# Substitutions in a nanobody against Pnap_0466

The target was the UPF0225 protein Pnap_0466 from Polaromonas naphthalenivorans.

Target sequence: MTTPCPCGRTSANSAKPAKTQPLPFFACCGPYLNESVPAPDAHALMRSRYSAFVLQRADYLLATWHASTRPAALDFAPGAKWLGLDVRSHRVLDADHAEVEFVARCREAGRATRLHERSRFVRESERWFYVDGDQF

Starting nanobody, numbered sequentially along the chain: QVQLVESGGGLVQAGGSLRLSCAASGFTGPIDIMGWYRQAPGKQRELVAAITSGGSTNYADFVEGRFTISRGNAKNTVYLQMNSLSVEDTAVYYCATGTRGFGFVLIRYWGQGTQVTVSS

Computed backbone of the complex, before any changes:
């Protein structure tokens, strides 16, 4: 079964190369969430963390949070509907520091949330971690 | 970054009282909920009491009216008045905060804890 990845990443359509198609979860964020494959860069990590929010994977979110800013726990709202992710930029500052700017949308009980954040990421021990970010 | 500092723990005889305090810092926005958890050796951490920014309170059943949670006017300080203490209340008490992040996820932080020991 080729369930689309929650992060919305696309690739060229093999039957019509000028068009894009959604990547399936198993070929996008799945390895990071389910098979302990480390995300190769901050962009992939950020997308996998969005997918983890959609799939309510608190374990993955906490494990990929840098220890200096890691919360103790996350409680997900019942009935939250994630509406999508739009990655605006990926800026590599050096080998161990990067930023990813994105917009994410969610709705719960008629209330909408739009998050526009420039998130900071650090690489330690060959793994990328989310630190914090600036919200707009 | 985020820092929660508890104080007011200590040794007290059964039937006695203690007042716990917690100061929170490093938050960039309002703290939606503050509260106290406790953990006795070999047991899971459990909620004691919580209070929202609007003043609504929630107490665990075992509190049975003995504890009162309150929040300072500055909104980043929370207190727990503990009366009629028993040996069953012996635990490390942790200050806790909750802030709503995107997607209405409640993001929780805990402090380092303060020991409360009730002797018979």
């Amino acid at each position: 079964m080729t369930t689309p990845c929650p992060c919305g990443r696309t690739s060229a359509n093999s039957a019509k190369p000028a068009k894009t198609q959604p990547l399936p979860f198993f070929a996008c964020c799945g390895p990071y969430l389910n098979e302990s494959v480390p995300a190769p860069d901050a962009h992939a990590l950020m997308r996998s963390r969005y997918s983890a929010f959609v799939l309510q994977r608190a374990d993955y979110l906490l494990a990929t949070w840098h220890a200096s800013t890691r919360p103790a726990a996350l409680d997900f709202a019942p009935g939250a509907k994630w509406l999508g992710l739009d990655v605006r930029s990926h800026r590599v500052l050096d080998a161990d520091h990067a930023e990813v700017e994105f917009v994410a949308r969610c709705r719960e009980a008629g209330r909408a949330t739009r998050l526009h954040e420039r998130s900071r990421f650090v690489r330690e021990s060959e793994r990328w971690f989310y630190v914090d970010g600036d919200q707009f | 970054q985020v820092q929660l500092v508890e104080s007011g723990g200590g040794l007290v005889q059964a039937g006695g009282s203690l007042r716990l305090s917690c100061a929170a810092s490093g938050f960039t926005g309002p703290i939606d909920i503050m509260g106290w958890y406790r953990q006795a050796p070999g047991k899971q951490r459990e909620l004691v009491a919580a209070i929202t920014s609007g003043g609504s309170t929630n107490y665990a059943d075992f509190v049975e009216g003995r504890f009162t949670i309150s929040r300072g006017n500055a909104k980043n300080t929370v207190y727990l008045q503990m009366n009629s203490l028993s040996v069953e209340d012996t635990a490390v008490y942790y200050c806790a905060t909750g802030t709503r992040g995107f997607g209405f996820v409640l993001i929780r932080y805990w402090g380092q804890g303060t020991q409360v020991t009730v002797s018979s």

All structures and changes in binding described here were computed rather than measured.

## Candidate 1: V to Y at position 105

In the starting design, which served as the first baseline, V105 of the binder's CDR3 loop lay against target F53, L74 and F76. Under its substitution by Y, the predicted affinity barely moved, and the baseline was kept.

The binder shifted, with Y105 touching target A77 and forming a backbone hydrogen bond with target D75. Framework Y37 also bonded to target D75, while binder F102 lost target F53 and W82. The new hydrogen bonds may have offset the lost hydrophobic packing.

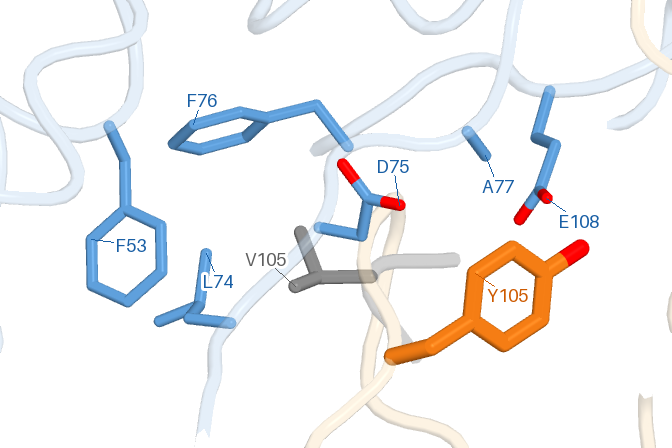
V to Y at position 105, with the old side chain in gray, the new one in orange, and target residues including F53, L74, D75, F76 and A77 in blue. Here and below, any dashes link polar atoms that lie close in one sampled model; the text counts only contacts that most of the models share.

## Candidate 2: V to L at position 105

The same valine, seated on target F53, L74 and F76, was changed to L. With leucine introduced, the modelled affinity fell, and V105 was retained.

The binder could not be placed reliably, so no contacts explained the loss. Hydrophobicity alone was apparently insufficient at this position.

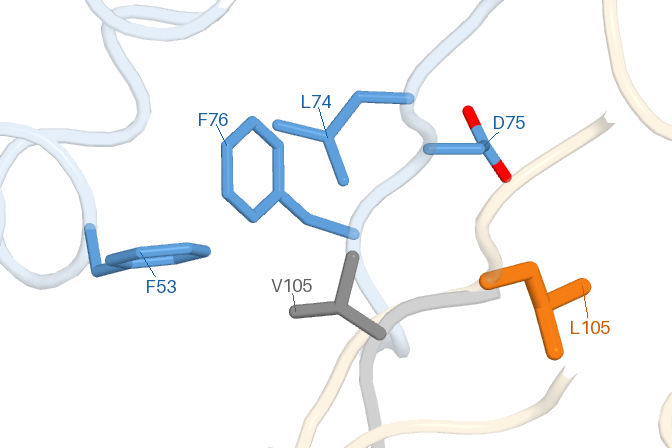
V to L at position 105, with target F53, L74, D75 and F76.

## Candidate 3: F to Y at position 102, R to V at 108, Y to D at 109

In CDR3, F102 contacted target F53, W82, A104 and L115, and Y109 touched target P71. Binder R108 paired with the backbone of target A72 and A73 and formed a salt bridge with target D75. The variant was predicted to bind about on par with the baseline and was not adopted.

In a shifted pose, Y102 met target W82, C106, T113 and L115, V108 only grazed target A72, and D109 had no lasting partner. New hydrogen bonds, from binder Y37 to target D75 and binder G103 to target A77, possibly compensated for the losses.

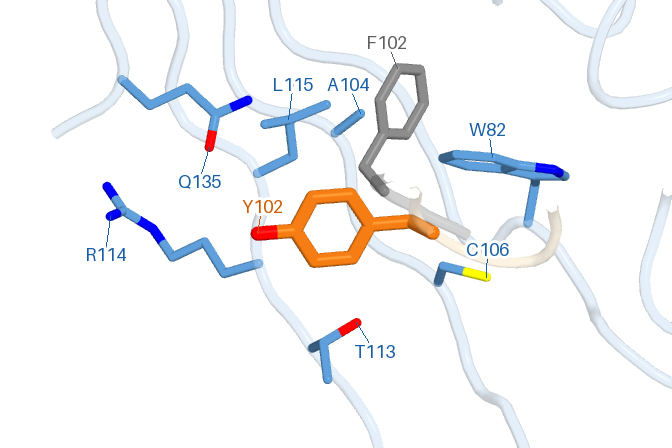
F to Y at position 102, with target W82, C106, T113 and L115.

## Candidate 4: F to G at position 104, V to M at 105, R to M at 108

Binder F104 rested on target R107, E108 and R111 through T113, V105 covered target F53, L74 and F76, and R108 held the salt bridge to target D75. Computed binding after these substitutions was slightly worse than that of the baseline, which stood.

M105 kept the valine's partners, and M108 kept the backbone pairing but not the salt bridge. G104 offered only a backbone hydrogen bond to target E108. Losing the aromatic ring or the charge could have accounted for the small decline.

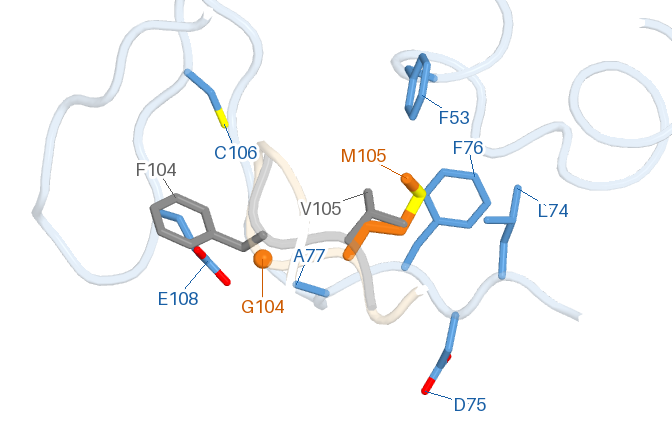
F to G at position 104 and V to M at 105, with target F53, L74, F76 and E108.

## Candidate 5: G to L at position 101, F to A at 104, V to Y at 105

In CDR3, G101 had no stable contact, F104 lay on the target stretch around E108, and V105 touched target F53, L74 and F76. When evaluated, this candidate was predicted to bind more strongly than the baseline, and replaced it.

The pose shifted so that binder A104 took over the valine's hydrophobic patch, and L101 reached target L115. Binder G103 and Y105 paired with the backbone of target A77 and D75, respectively, the latter bond passing from L106 to Y105. Framework Y37 also bonded to target D75. Since Y105 alone had been neutral, the gain probably required L101, A104 or both.

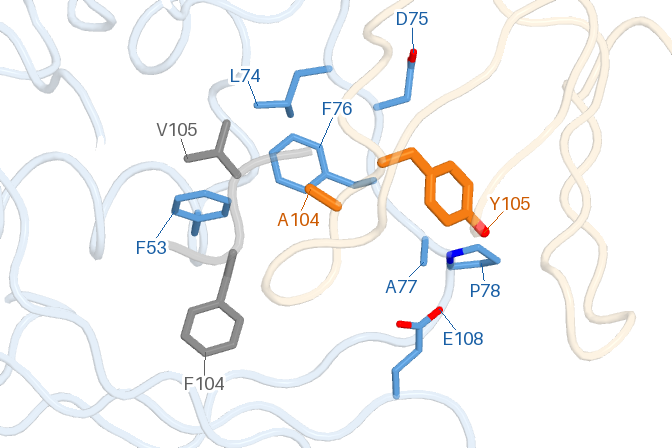
F to A at position 104 and V to Y at 105, with the old binder overlaid on the new pose beside target F53, L74, D75, F76 and A77.

## Candidate 6: G to Y at position 29, N to D at 58, F to P at 102

G29 in CDR1 had no steady partner, and N58 in CDR2 touched target P78. Binder F102 packed broadly, including against target Y50, F53, W82, C106 and L115. The variant was expected to bind more tightly than the baseline, and all three substitutions were carried forward.

P102 touched only target W82 and C106, and neither Y29 nor D58 engaged the target. Binder L101 moved from target L115 to F53, while binder A104 lost target F53 and L74. These contacts did not explain the gain. Proline may have stiffened the loop favorably, but its effect was not isolated.

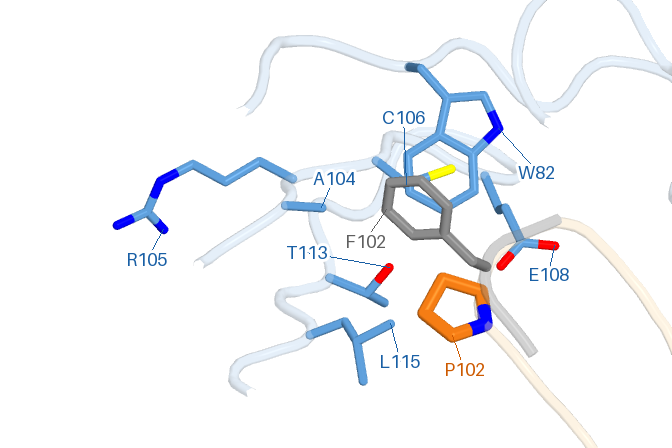
F to P at position 102, with target W82, C106 and L115.

## Candidate 7: G to D at position 54

G54 in CDR2 made no persistent target contact. Under its substitution by D, the computed affinity was essentially unchanged, and glycine stayed.

D54 likewise found no partner, which probably explained why the added charge mattered little.

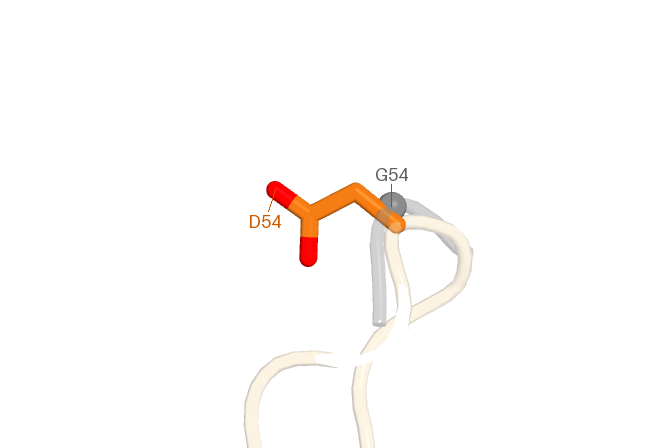
G to D at position 54, with no target residue near enough to draw.

## Candidate 8: T to S at position 52

T52, also in CDR2, lacked a stable contact with the target. With serine introduced, the predicted affinity rose slightly, and this candidate became the baseline.

S52 did not engage the target either, so the contacts left the small benefit of removing a methyl group unexplained.

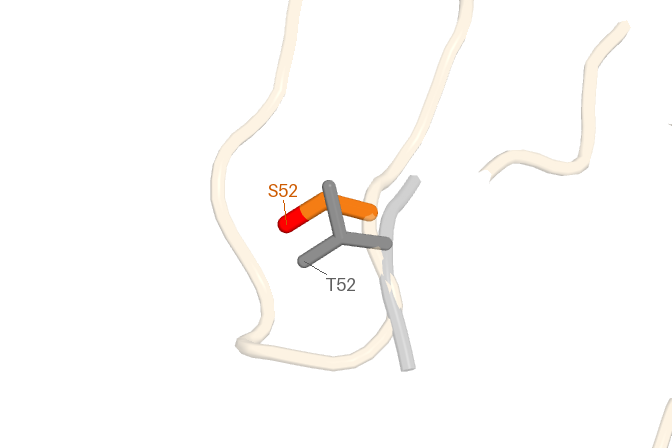
T to S at position 52, with no target residue within drawing range.

## Candidate 9: G to L at position 98

G98, near the start of CDR3, had no consistent target contact. The leucine variant was predicted to show stronger binding than the baseline and was adopted.

L98 made no steady contact itself, but binder I107 gained packing against target L74, while binder R108 and W110 lost contacts with target T69 and A73, respectively. Leucine may have acted indirectly, by restricting a flexible loop.

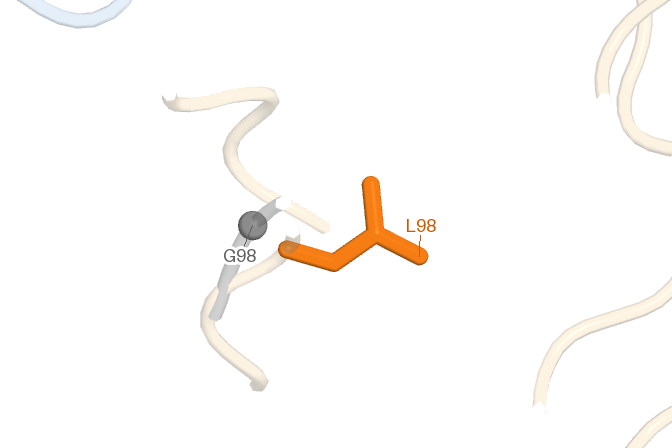
G to L at position 98, with no target residue close enough to appear.

## Candidate 10: P to F at position 102, A to K at 104, I to L at 107

Binder P102 sat against target W82, C106 and L115, and binder A104 against target F76. I107 paired with the backbone of target A72 and A73 and touched target L74. Modelled binding after these substitutions was far worse than that of the baseline, and they were discarded.

No dependable pose emerged. Phenylalanine had been accommodated at 102 earlier, so a charged lysine beside target F76 was a plausible cause, although the substitutions were not separated.

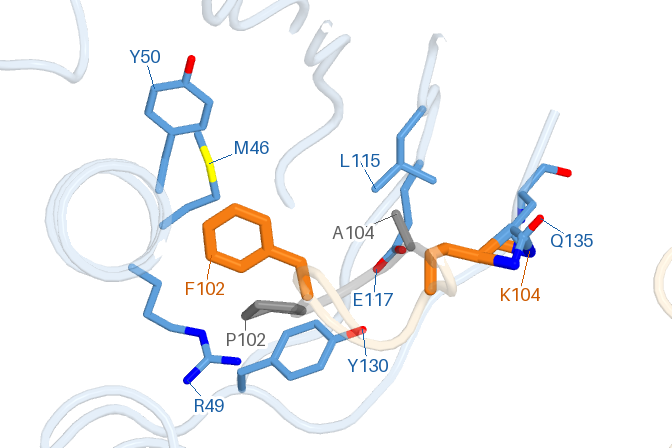
P to F at position 102 and A to K at 104, with the old binder overlaid on the new pose near target R49, Y50, L115 and E117.

## Candidate 11: G to W at position 103, Y to R at 105, R to W at 108

The backbone of binder G103 bonded to target A77 and E108, and that of Y105 to target D75. Binder R108 only brushed target W65, T69, P71 and A72. On evaluation, this candidate was predicted to bind far more weakly than the baseline and was dropped.

Its placement was uncertain. Altering two residues that paired with the target backbone may have disrupted that pairing.

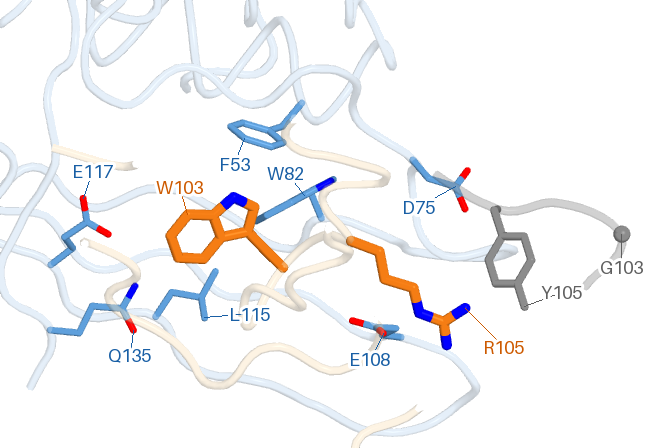
G to W at position 103 and Y to R at 105, with the old binder overlaid on the new pose near target F53, D75, W82 and E108.

## Candidate 12: G to W at position 103

Binder G103, hydrogen-bonded to target A77 and E108, was here replaced alone. The variant was expected to bind far more weakly than the baseline and was set aside.

Again no trustworthy pose was found. Tryptophan alone sufficed for a large loss, perhaps because the close backbone approach left no room for it or required a conformation favored by glycine.

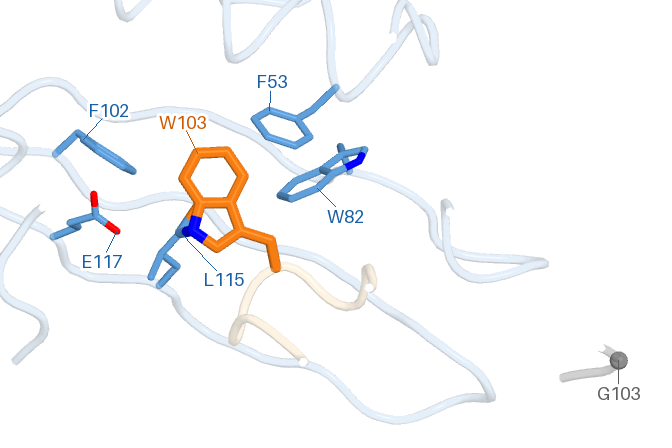
G to W at position 103, with the old binder overlaid on the new pose near target F53, W82 and L115.

## Candidate 13: Y to L at position 105

Binder Y105 contacted the target only through backbone pairing with D75. Under its substitution by L, the predicted affinity moved sharply downward, and tyrosine was kept.

The complex could not be modelled with confidence, and a backbone bond did not explain the side-chain preference. Leucine had also fared worse than valine here, suggesting that it suited the loop's conformation poorly.

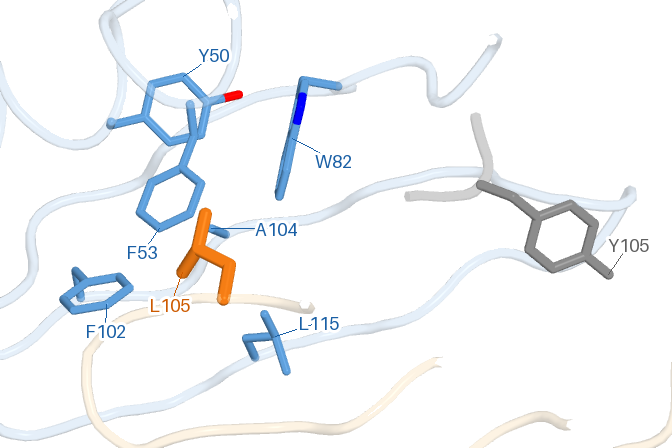
Y to L at position 105, with the old binder overlaid on the new pose near target Y50, F53, W82 and L115.

## Candidate 14: P to L at position 102, G to H at 103, I to W at 107

Binder P102 lay on target W82, C106 and L115, G103 bonded to target A77 and E108, and I107 ran along target A72 to L74. With these substitutions introduced, the computed affinity fell steeply, and the baseline remained.

No reliable contacts could be assigned. By analogy with candidate 12, a bulky residue at 103 was a likely contributor, though the other substitutions may also have mattered.

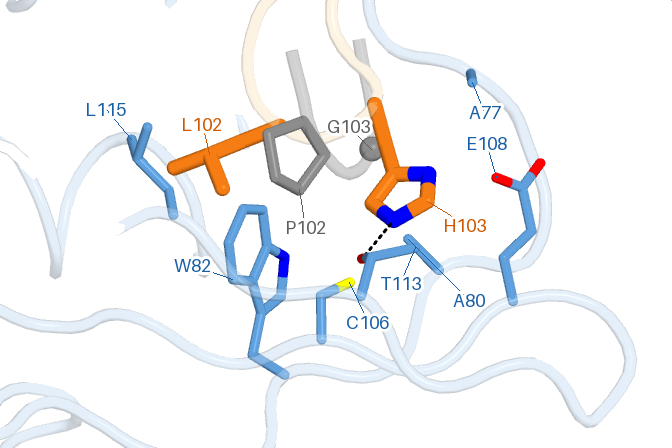
P to L at position 102 and G to H at 103, with target A77, W82, C106, E108 and L115.

## Final design

The best design was candidate 9: QVQLVESGGGLVQAGGSLRLSCAASGFTYPIDIMGWYRQAPGKQRELVAAISSGGSTDYADFVEGRFTISRGNAKNTVYLQMNSLSVEDTAVYYCATLTRLPGAYLIRYWGQGTQVTVSS

It carried Y29, S52, D58, L98, L101, P102, A104 and Y105. Its predicted binding was far better than that of the starting design, and its interface was modelled with confidence.

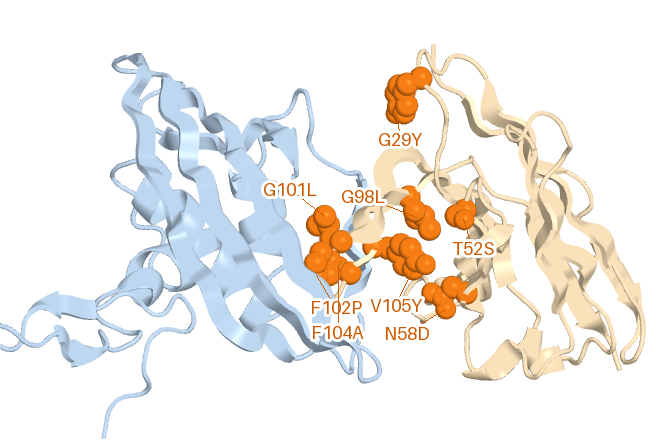
The whole final complex, with the target in pale blue, the binder in pale orange, and side chains differing from the start as orange spheres.

## What the predictions favored

The predictions favored a CDR3 that paired backbone to backbone with the target: binder G103 with target A77, Y105 with target D75, and I107 with target A72 and A73. Nonpolar side chains covered the adjoining surface, with L101 on target F53, P102 on target W82, C106 and L115, a small A104 on target F76, L106 on target W65, P71 and L74, and I107 also on target L74. Two target acids had polar partners, D75 in a hydrogen bond with binder Y37 and E108 in a salt bridge with binder R100. Outside the contact surface, leucine was preferred at binder position 98 and, slightly, serine at 52.

The predictions also favored keeping glycine at 103 and tyrosine at 105, and avoiding bulk at the former and leucine at the latter. Lysine at 104 and replacements of P102 or I107 appeared unfavorable as well, but were tested only in combination.